Side-chain replacements in a minibinder against an HPt domain

The target was an HPt domain-containing protein from Sunxiuqinia.

Target sequence: MTNRDDNQTPDHLAYSVKKIQAFAQGDQTSLRLILDSFIQSTRQNLQEFENLLSERHRNDLAELAHKMRSMFLQLDATGLAQHLYELEENRLNDKQWRETAEVALRQAKELVKTIQADYQLNNTP

Starting binder sequence: DEDEDEDEEELERILRALIDFFGEDDPDELYELLRALERRLKRRPTPANAHALAMLERAFEMLEDGPSEDTEVLVTLAFAAIVRFLAQ

Predicted structure:
């Protein structure tokens, strides 16, 4: 399966399964199961992310951004992780905060779809 | 078999706890969840359970060598996936 961290992949779609493959010792069934678990957890987190964004609960969103950043770092998704870090620090003004949160939400959804397509994972929210 | 219903309920509780686990939560809670899973897998020694036990031993080694949020998140994701598979 592919790792999307070449020079032609936009930074927010770049990811690597190297850490997960090392844990799974190359077992592709385990890799696919772990990626499916990541996608299911992330879809749940994205629903809460949208709720917290719409309600302007910045401190709760910062806590969720920390959790999501930790999960995306398992896939070396450093471009998206940077946006989540900014939300976690929670030092943006209100306009920057909304813009950064909307970018993070969109990029996380795009990355999840990319991983699903790359590994042909069967799931639905 | 009536014991299978209790085993499936225990797996579901472990799965929910793993899905909800945060990397900054108490690492002893993750350890206790993994030990509960270990006990469950040893009660029913199937080939799938033996494979999961081997992965658990690796996870315990990683956590002993250097518990970190990064390691705890990886282990949590892996075992949520494994428990979901075993509960089918």
């Amino acid at each position: 399966m592919t790792n999307r961290d070449d020079n032609q992949t936009p930074d927010h779609l770049a990811y690597s399964v190297k850490k997960i493959q090392a844990f799974a010792q190359g077992d592709q069934t385990s890799l696919r199961l772990i990626l499916d678990s990541f996608i299911q957890s992330t879809r749940q987190n994205l629903q809460e992310f949208e709720n917290l964004l719409s309600e302007r609960h910045r401190n709760d969103l910062a806590e969720l951004a920390h959790k999501m950043r930790s999960m995306f770092l398992q896939l070396d998704a450093t471009g998206l992780a940077q946006h989540l870090y900014e939300l976690e620090e929670n030092r943006l003004n209100d306009k920057q905060w909304r813009e950064t949160a909307e970018v993070a939400l969109r990029q996380a959804k795009e990355l999840v779809k990319t991983i699903q397509a790359d590994y042909q994972l069967n799931n639905t929210p | 078999d009536e014991d299978e219903d209790e085993d499936e309920e225990e797996l579901e509780r472990i799965l929910r706890a793993l899905i909800d686990f945060f990397g900054e939560d108490d690492p002893d809670e993750l350890y206790e969840l993994l030990r509960a899973l270990e006990r469950r897998l040893k009660r029913r020694p199937t080939p799938a359970n033996a494979h999961a036990l081997a992965m658990l031993e690796r996870a315990f080694e990683m956590l002993e060598d250097g518990p970190s949020e990064d390691t705890e998140v990886l282990v949590t994701l892996a075992f949520a996936a494994i428990v979901r598979f075993l509960a089918q």

Nothing here was measured: all structures and outcomes came from computational prediction.

In the first round, introducing M55A/A78M into the binder decreased its predicted affinity relative to the starting design, which remained the reference. M55, in binder helix 3, had rested against target F23, and alanine no longer reached it. In helix 4, A78 had fitted against target F23 and I34, whereas the longer methionine kept only F23. Removing a greasy contact and crowding a snug one were both plausible costs.

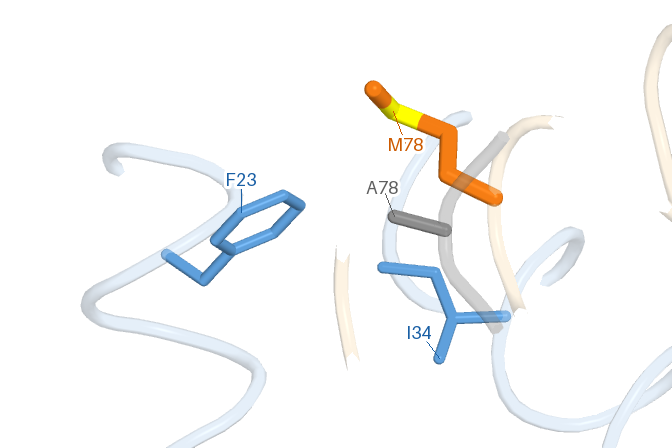
Binder A78M beside target F23 and I34, with the old side chain gray, the new one orange and target residues blue. In every panel, a dashed line is a polar contact in that particular model; the text counts only contacts that most of the models share.

Next, E24I/V73I/L74F was predicted to come out far behind the reference, with no reliable bound arrangement. Binder loop residue E24 had only grazed target H66, but in helix 4, V73 had lain against target S70 and Q74, and L74 against I20. Enlarging these neighbors together may have kept the helix from seating.

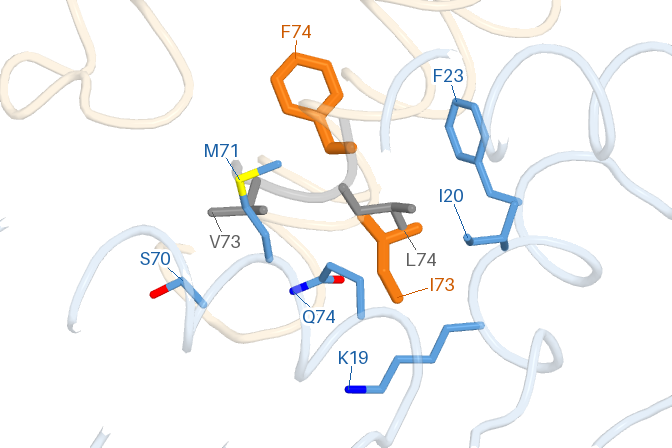
Binder L74F and V73I, overlaid on the reference pose, with target K19, I20, F23, S70, M71 and Q74.

Variant I19E/H51Y gave a predicted affinity gain and became the reference. In binder helix 1, I19 had brushed target K67, and E19 made a backbone hydrogen bond with it. In helix 3, H51 had skimmed target D27 and S30, while the longer tyrosine hydrogen-bonded to S30. Binder R58 also shifted from target Q25 toward F23. Both replacements turned glancing contacts into polar ones, so neither could be credited alone.

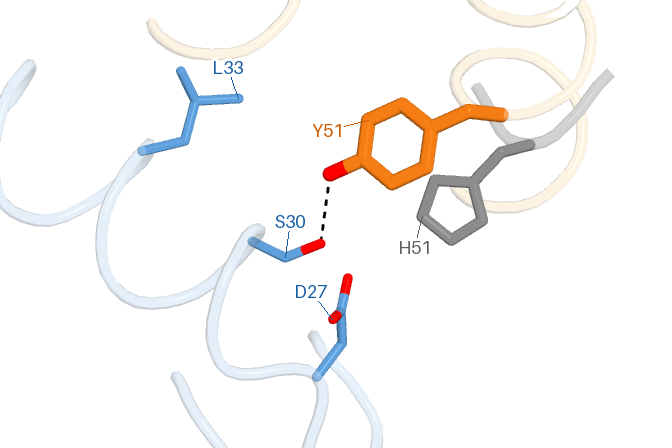
Binder H51Y with target D27, S30 and L33.

With L77M, the binder was expected to bind more tightly, and this replacement was carried forward too. The helix 4 leucine had contacted target I34, F38 and Q74. Methionine kept F38 and Q74 but exchanged I34 for M71. Since nothing else was replaced, the gain belonged to this position, where a flexible, unbranched side chain probably followed the hydrophobic surface better.

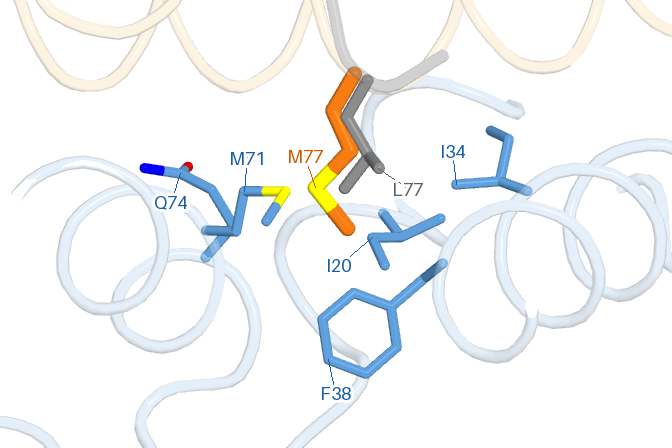
Binder L77M with target I20, I34, F38, M71 and Q74.

Introducing F22V/A78P sharply decreased predicted affinity and left the binder's placement uncertain. Binder loop residue F22 had leaned on target K67 and M71, and A78 on target F23 and I34. Proline lacks the amide hydrogen needed within a helix, so distortion of helix 4 was the likelier cause.

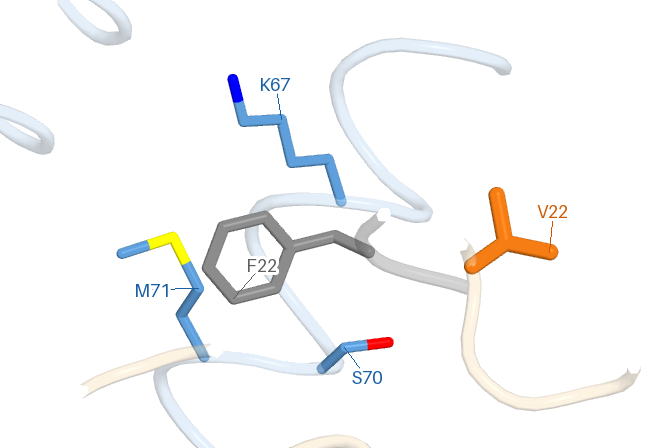
Binder F22V with target K67, S70 and M71.

In the next round, L74W/M77T was modelled far behind the reference, again without a dependable docking. Binder L74 had been nestled against target K19, I20 and F23, and M77 against F38, M71 and Q74. Tryptophan may have overfilled the first site, while short, polar threonine was unlikely to fill the second.

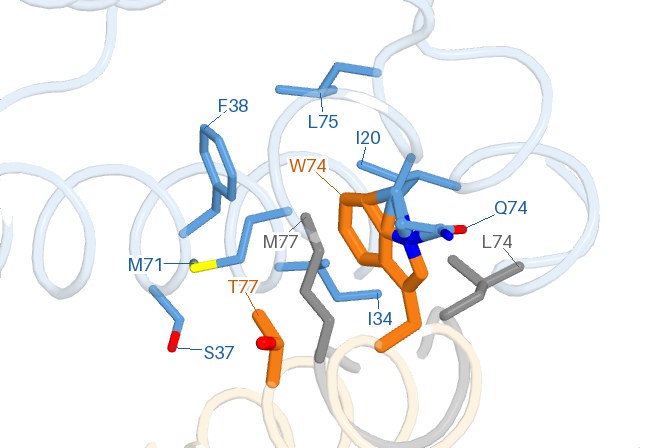
Binder L74W and M77T with target I20, I34, S37, F38, M71, Q74 and L75.

Variant A59V/F79Y/I82V showed a large predicted affinity loss. In binder helix 3, valine at 59 pressed on target F23, which alanine had hardly reached. In helix 4, however, Y79 gave up the phenylalanine's contact with F23, and V82 lost the isoleucine's faint touch on target L33. The valine may have displaced its neighbors around the ring, or the added hydroxyl may have suited this greasy region poorly.

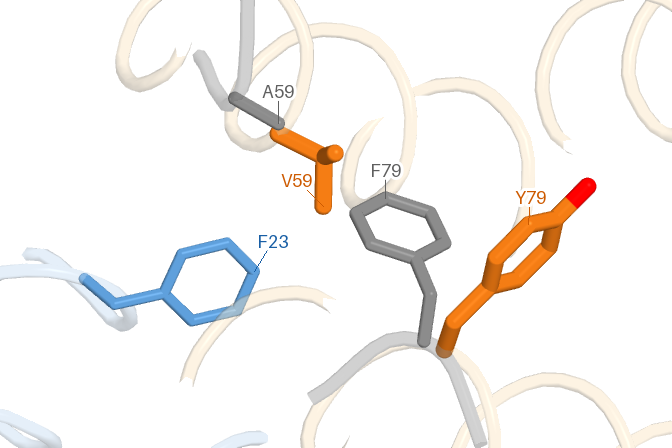
Binder A59V and F79Y with target F23.

With F22V/A80M/Q88S, tighter binding was expected, and the variant became the reference. Binder V22 preserved the loop's contacts with target K67 and M71, strengthening the case against proline in the earlier pair. M80 in helix 4 only skimmed target S37 and S41, much as alanine had skimmed S37, and residue 88 had no lasting contact in either form.

The clearer changes lay elsewhere. Binder G23 gained a backbone hydrogen bond to target H66, D70 hydrogen-bonded to target Q74, and V73 reached target M71, although F79 loosened from target F23. The smaller valine may have let the loop settle closer, but its effect was not isolated.

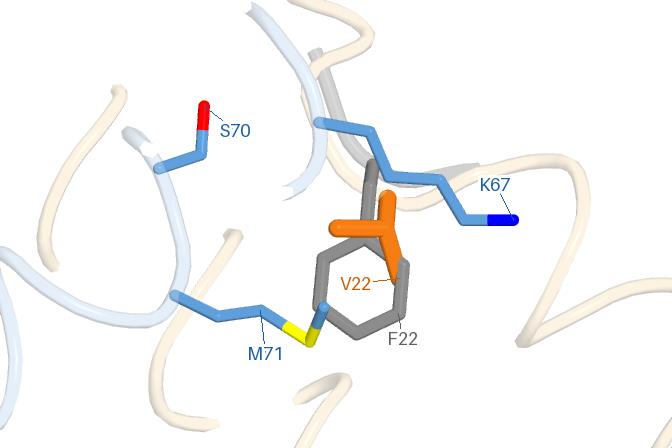
Binder F22V with target K67, S70 and M71.

Introducing G23N/M55Q lowered predicted affinity. Binder N23 lay against target K67 but lacked the glycine's backbone bond to H66, and neighboring V22 left target M71. Q55 merely brushed target F23, D27 and S30, where methionine had sat firmly on F23. The loop may have needed glycine's conformational freedom, and a polar amide was probably a poor partner for the ring.

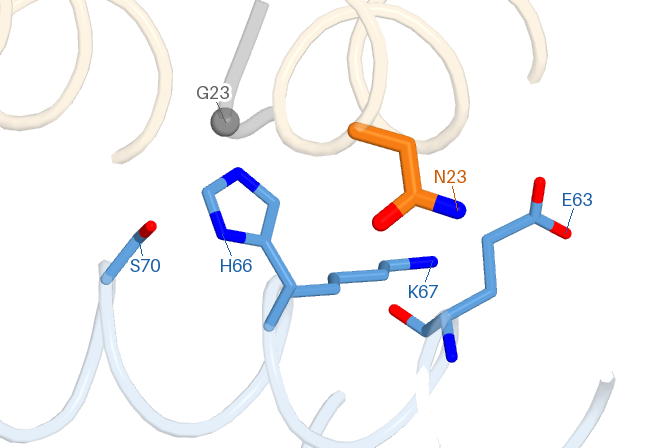
Binder G23N with target E63, H66, K67 and S70.

The pair E69Y/L74Y was predicted to fall far behind the reference, and no convincing complex emerged. E69 in binder helix 4 had been peripheral, just reaching target H66 and S70, while L74 had sat against target K19, I20 and F23. Every aromatic tried at 74 had now accompanied a large loss, suggesting too little room for a ring, although each came with other replacements.

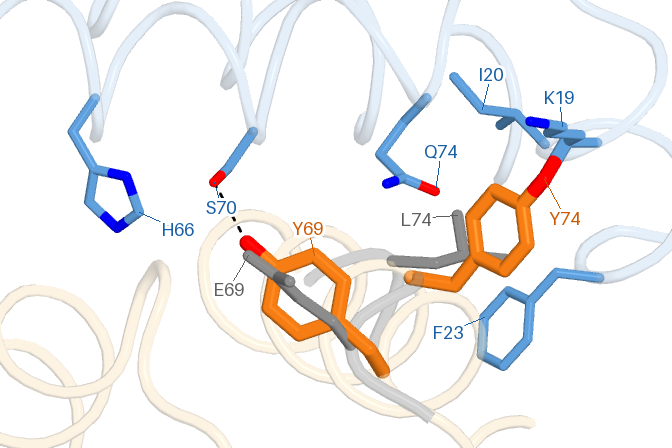
Binder L74Y and E69Y with target K19, I20, F23, H66, S70 and Q74.

Variant E19Y/R58Y was roughly at parity in predicted affinity and was not carried forward. Binder Y19 retained the backbone bond to target K67, leaned on that lysine, and added packing and a hydrogen bond with target N45. Y58 covered target F23 and Q25 as arginine had, but lost its hydrogen bond to the backbone of target A22. These changes may have cancelled, and neither original charge appeared essential.

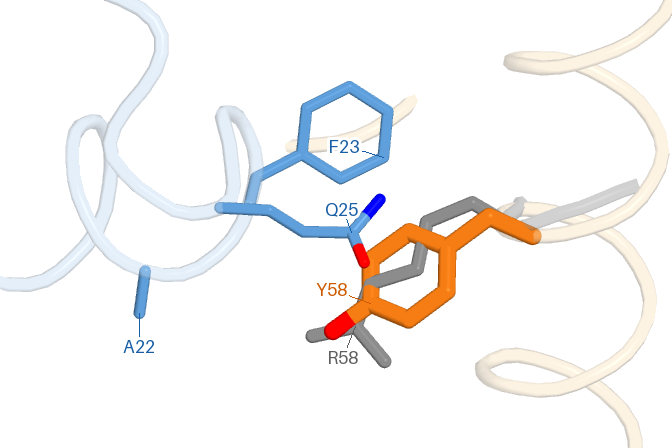
Binder R58Y with target A22, F23 and Q25.

With E4S, the binder was expected to bind about as tightly, so the reference stood. Neither glutamate nor serine at this early position in binder helix 1 made lasting contact with the target, which fitted the lack of an effect.

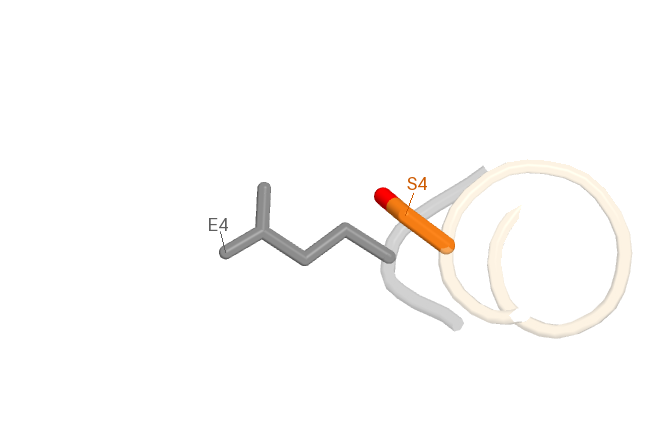
Binder E4S, with no target residue near enough to be drawn.

Introducing M62V/T76S left predicted affinity essentially unchanged, and neither was kept. In binder helix 3, valine contacted target F23 as methionine had, and nearby A59 closed on the ring too. Residue 76 in helix 4 stayed clear of the target throughout. A smaller hydrophobe evidently sufficed at 62, and the loss of binder D70's hydrogen bond to target Q74 brought no clear net cost.

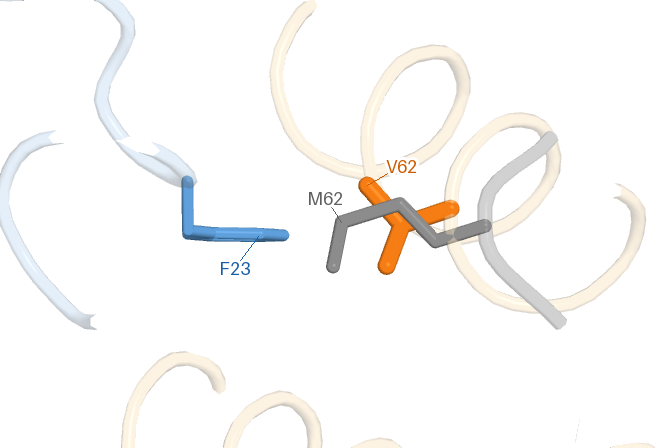
Binder M62V with target F23.

The combination G23R/M77W/R84S came out far behind the reference in the prediction. Binder R23 lost the glycine's bond to target H66, and W77 kept target F38 and M71 but not Q74. In helix 4, R84 had hydrogen-bonded to target S41 and to both the side chain and backbone of S37, while lying along Q40. Serine, far shorter, did none of this. Binder E19's bond to target K67 also vanished, so the damage was too widespread to assign to one replacement.

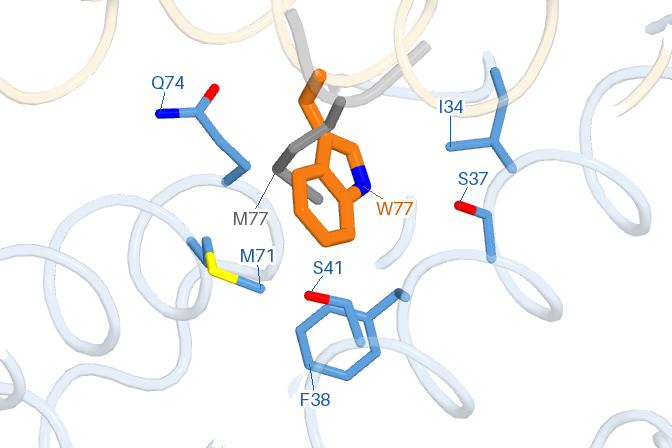
Binder M77W with target I34, S37, F38, S41, M71 and Q74.

Variant G23L/D70Y/R84T gave a large predicted affinity loss, with no trustworthy placement on the target. It replaced the binder glycine that bonded to target H66, the helix 4 aspartate that bonded to Q74, and the arginine that reached S37, Q40 and S41. Disturbing polar anchors at both ends of the interface was a likely explanation.

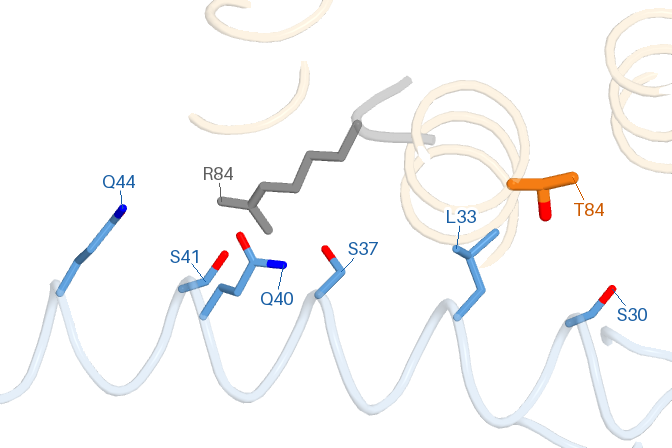
Binder R84T, overlaid on the reference pose, with target S30, L33, S37, Q40, S41 and Q44.

With D70E/L74M, the binder was expected to bind about as tightly as the reference, which was retained. The longer acid at binder position 70 exchanged a hydrogen bond to target Q74 for packing and a salt bridge with target K19. M74 kept target I20 and F23 and traded K19 for I34. Each replacement preserved the side chain's character, which probably let it find comparable partners.

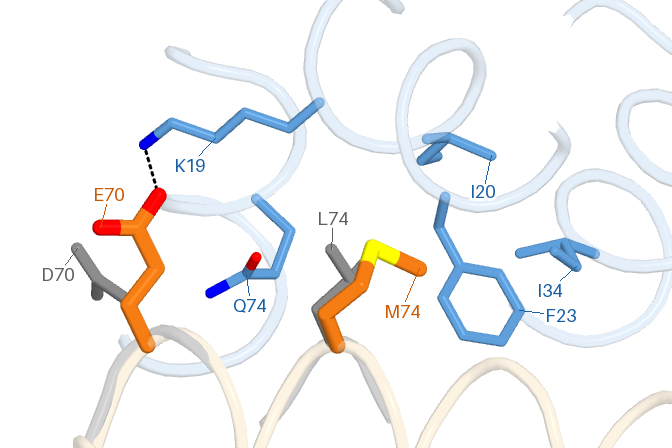
Binder L74M and D70E with target K19, I20, F23, I34 and Q74.

Introducing R58D/D70A/I82F decreased predicted affinity. Binder D58 hydrogen-bonded to target Q25, but no longer covered F23 and Q25 or reached the A22 backbone. A70 could not hydrogen-bond to target Q74. F82 settled against target S30 and L33, going beyond the isoleucine's light touch, but this apparently did not compensate. Set beside the tolerated tyrosine, the result suggested that position 58 benefited from a long or broad side chain.

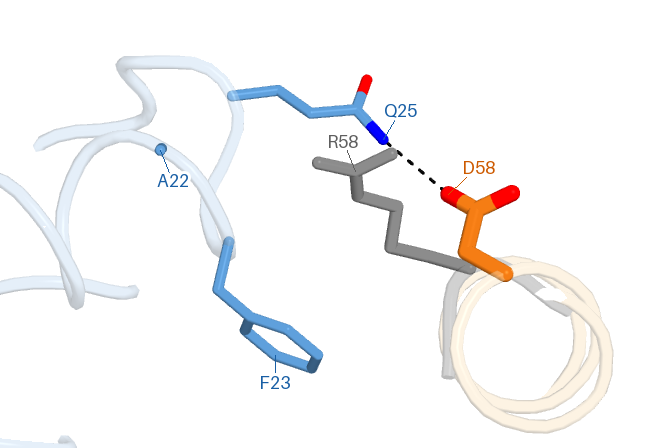
Binder R58D with target A22, F23 and Q25.

The set V73G/A78L/F79Y was predicted to land far behind the reference. Binder V73 had fitted against target S70, M71 and Q74, whereas glycine, which also tends to destabilize helices, scarcely reached S70 and Q74. L78 kept target F23 and I34, but binder L74 lost F23, as though the added bulk had pushed the helix away. Y79 lost the phenylalanine's remaining faint contact with that ring.

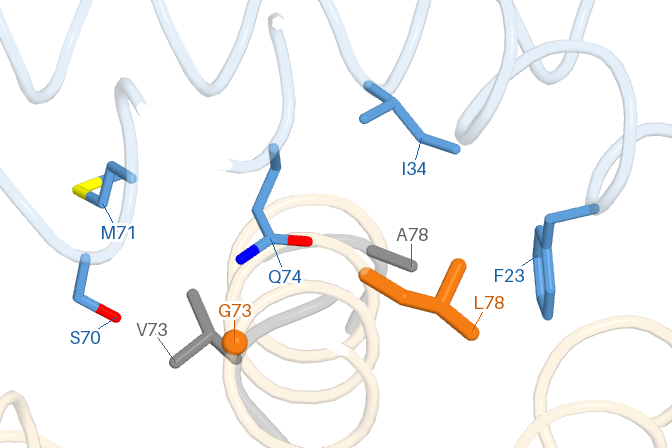
Binder V73G and A78L with target F23, I34, S70, M71 and Q74.

Variant V73I/F79H showed a predicted affinity loss. Binder I73 held target S70 and Q74 but not M71, H79 drew clear of target F23, and binder D70 lost its bond to Q74. Binder Y51 gained hydrogen bonds to target D27 and the S30 backbone, so the contacts explained the loss only partly. Isoleucine may have fitted less well than valine, or polar histidine may have disturbed the binder's own packing.

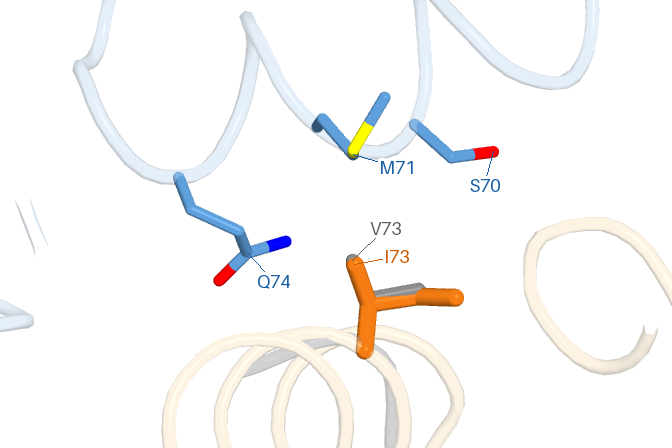
Binder V73I with target S70, M71 and Q74.

The best design overall was therefore the reference established in round eight, carrying I19E/F22V/H51Y/L77M/A80M/Q88S. It was predicted to bind far better than the starting design, through a confidently modelled interface.

Final binder sequence: DEDEDEDEEELERILRALEDFVGEDDPDELYELLRALERRLKRRPTPANAYALAMLERAFEMLEDGPSEDTEVLVTMAFMAIVRFLAS

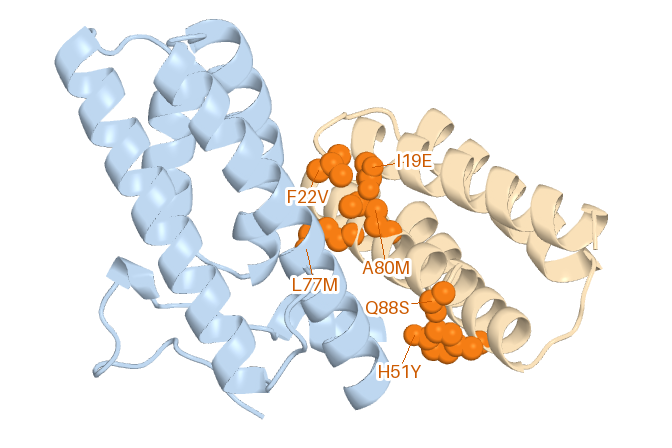
The final complex, with the target pale blue, the binder pale orange, and side chains that differ from the start as orange spheres.

Against this target, the predictions favored closely fitted hydrophobic side chains along binder helix 4: valine at 73 against target S70, M71 and Q74; leucine or methionine at 74 against I20 and F23; methionine at 77 against F38, M71 and Q74; and alanine at 78 against F23 and I34. Binder A81 and F85, never varied, covered target L33. From helix 3, target F23 was best served by methionine at 55, methionine or valine at 62, and arginine or tyrosine at 58.

Around this core, the predictions favored polar anchors: binder Y51 to target S30, an acid at 70 to Q74 or K19, R84 to S37 and S41, and backbone bonds from position 19 to K67 and from G23 to H66, with a compact valine at 22. They disfavored aromatics at 74, tryptophan or threonine at 77, proline or added bulk at 78, glycine or isoleucine at 73, more polar rings at 79, short or polar residues at 55, aspartate at 58, and replacement of G23 or R84. Only the preference for methionine over leucine at 77 rested on a single replacement; the others were inferred from combinations.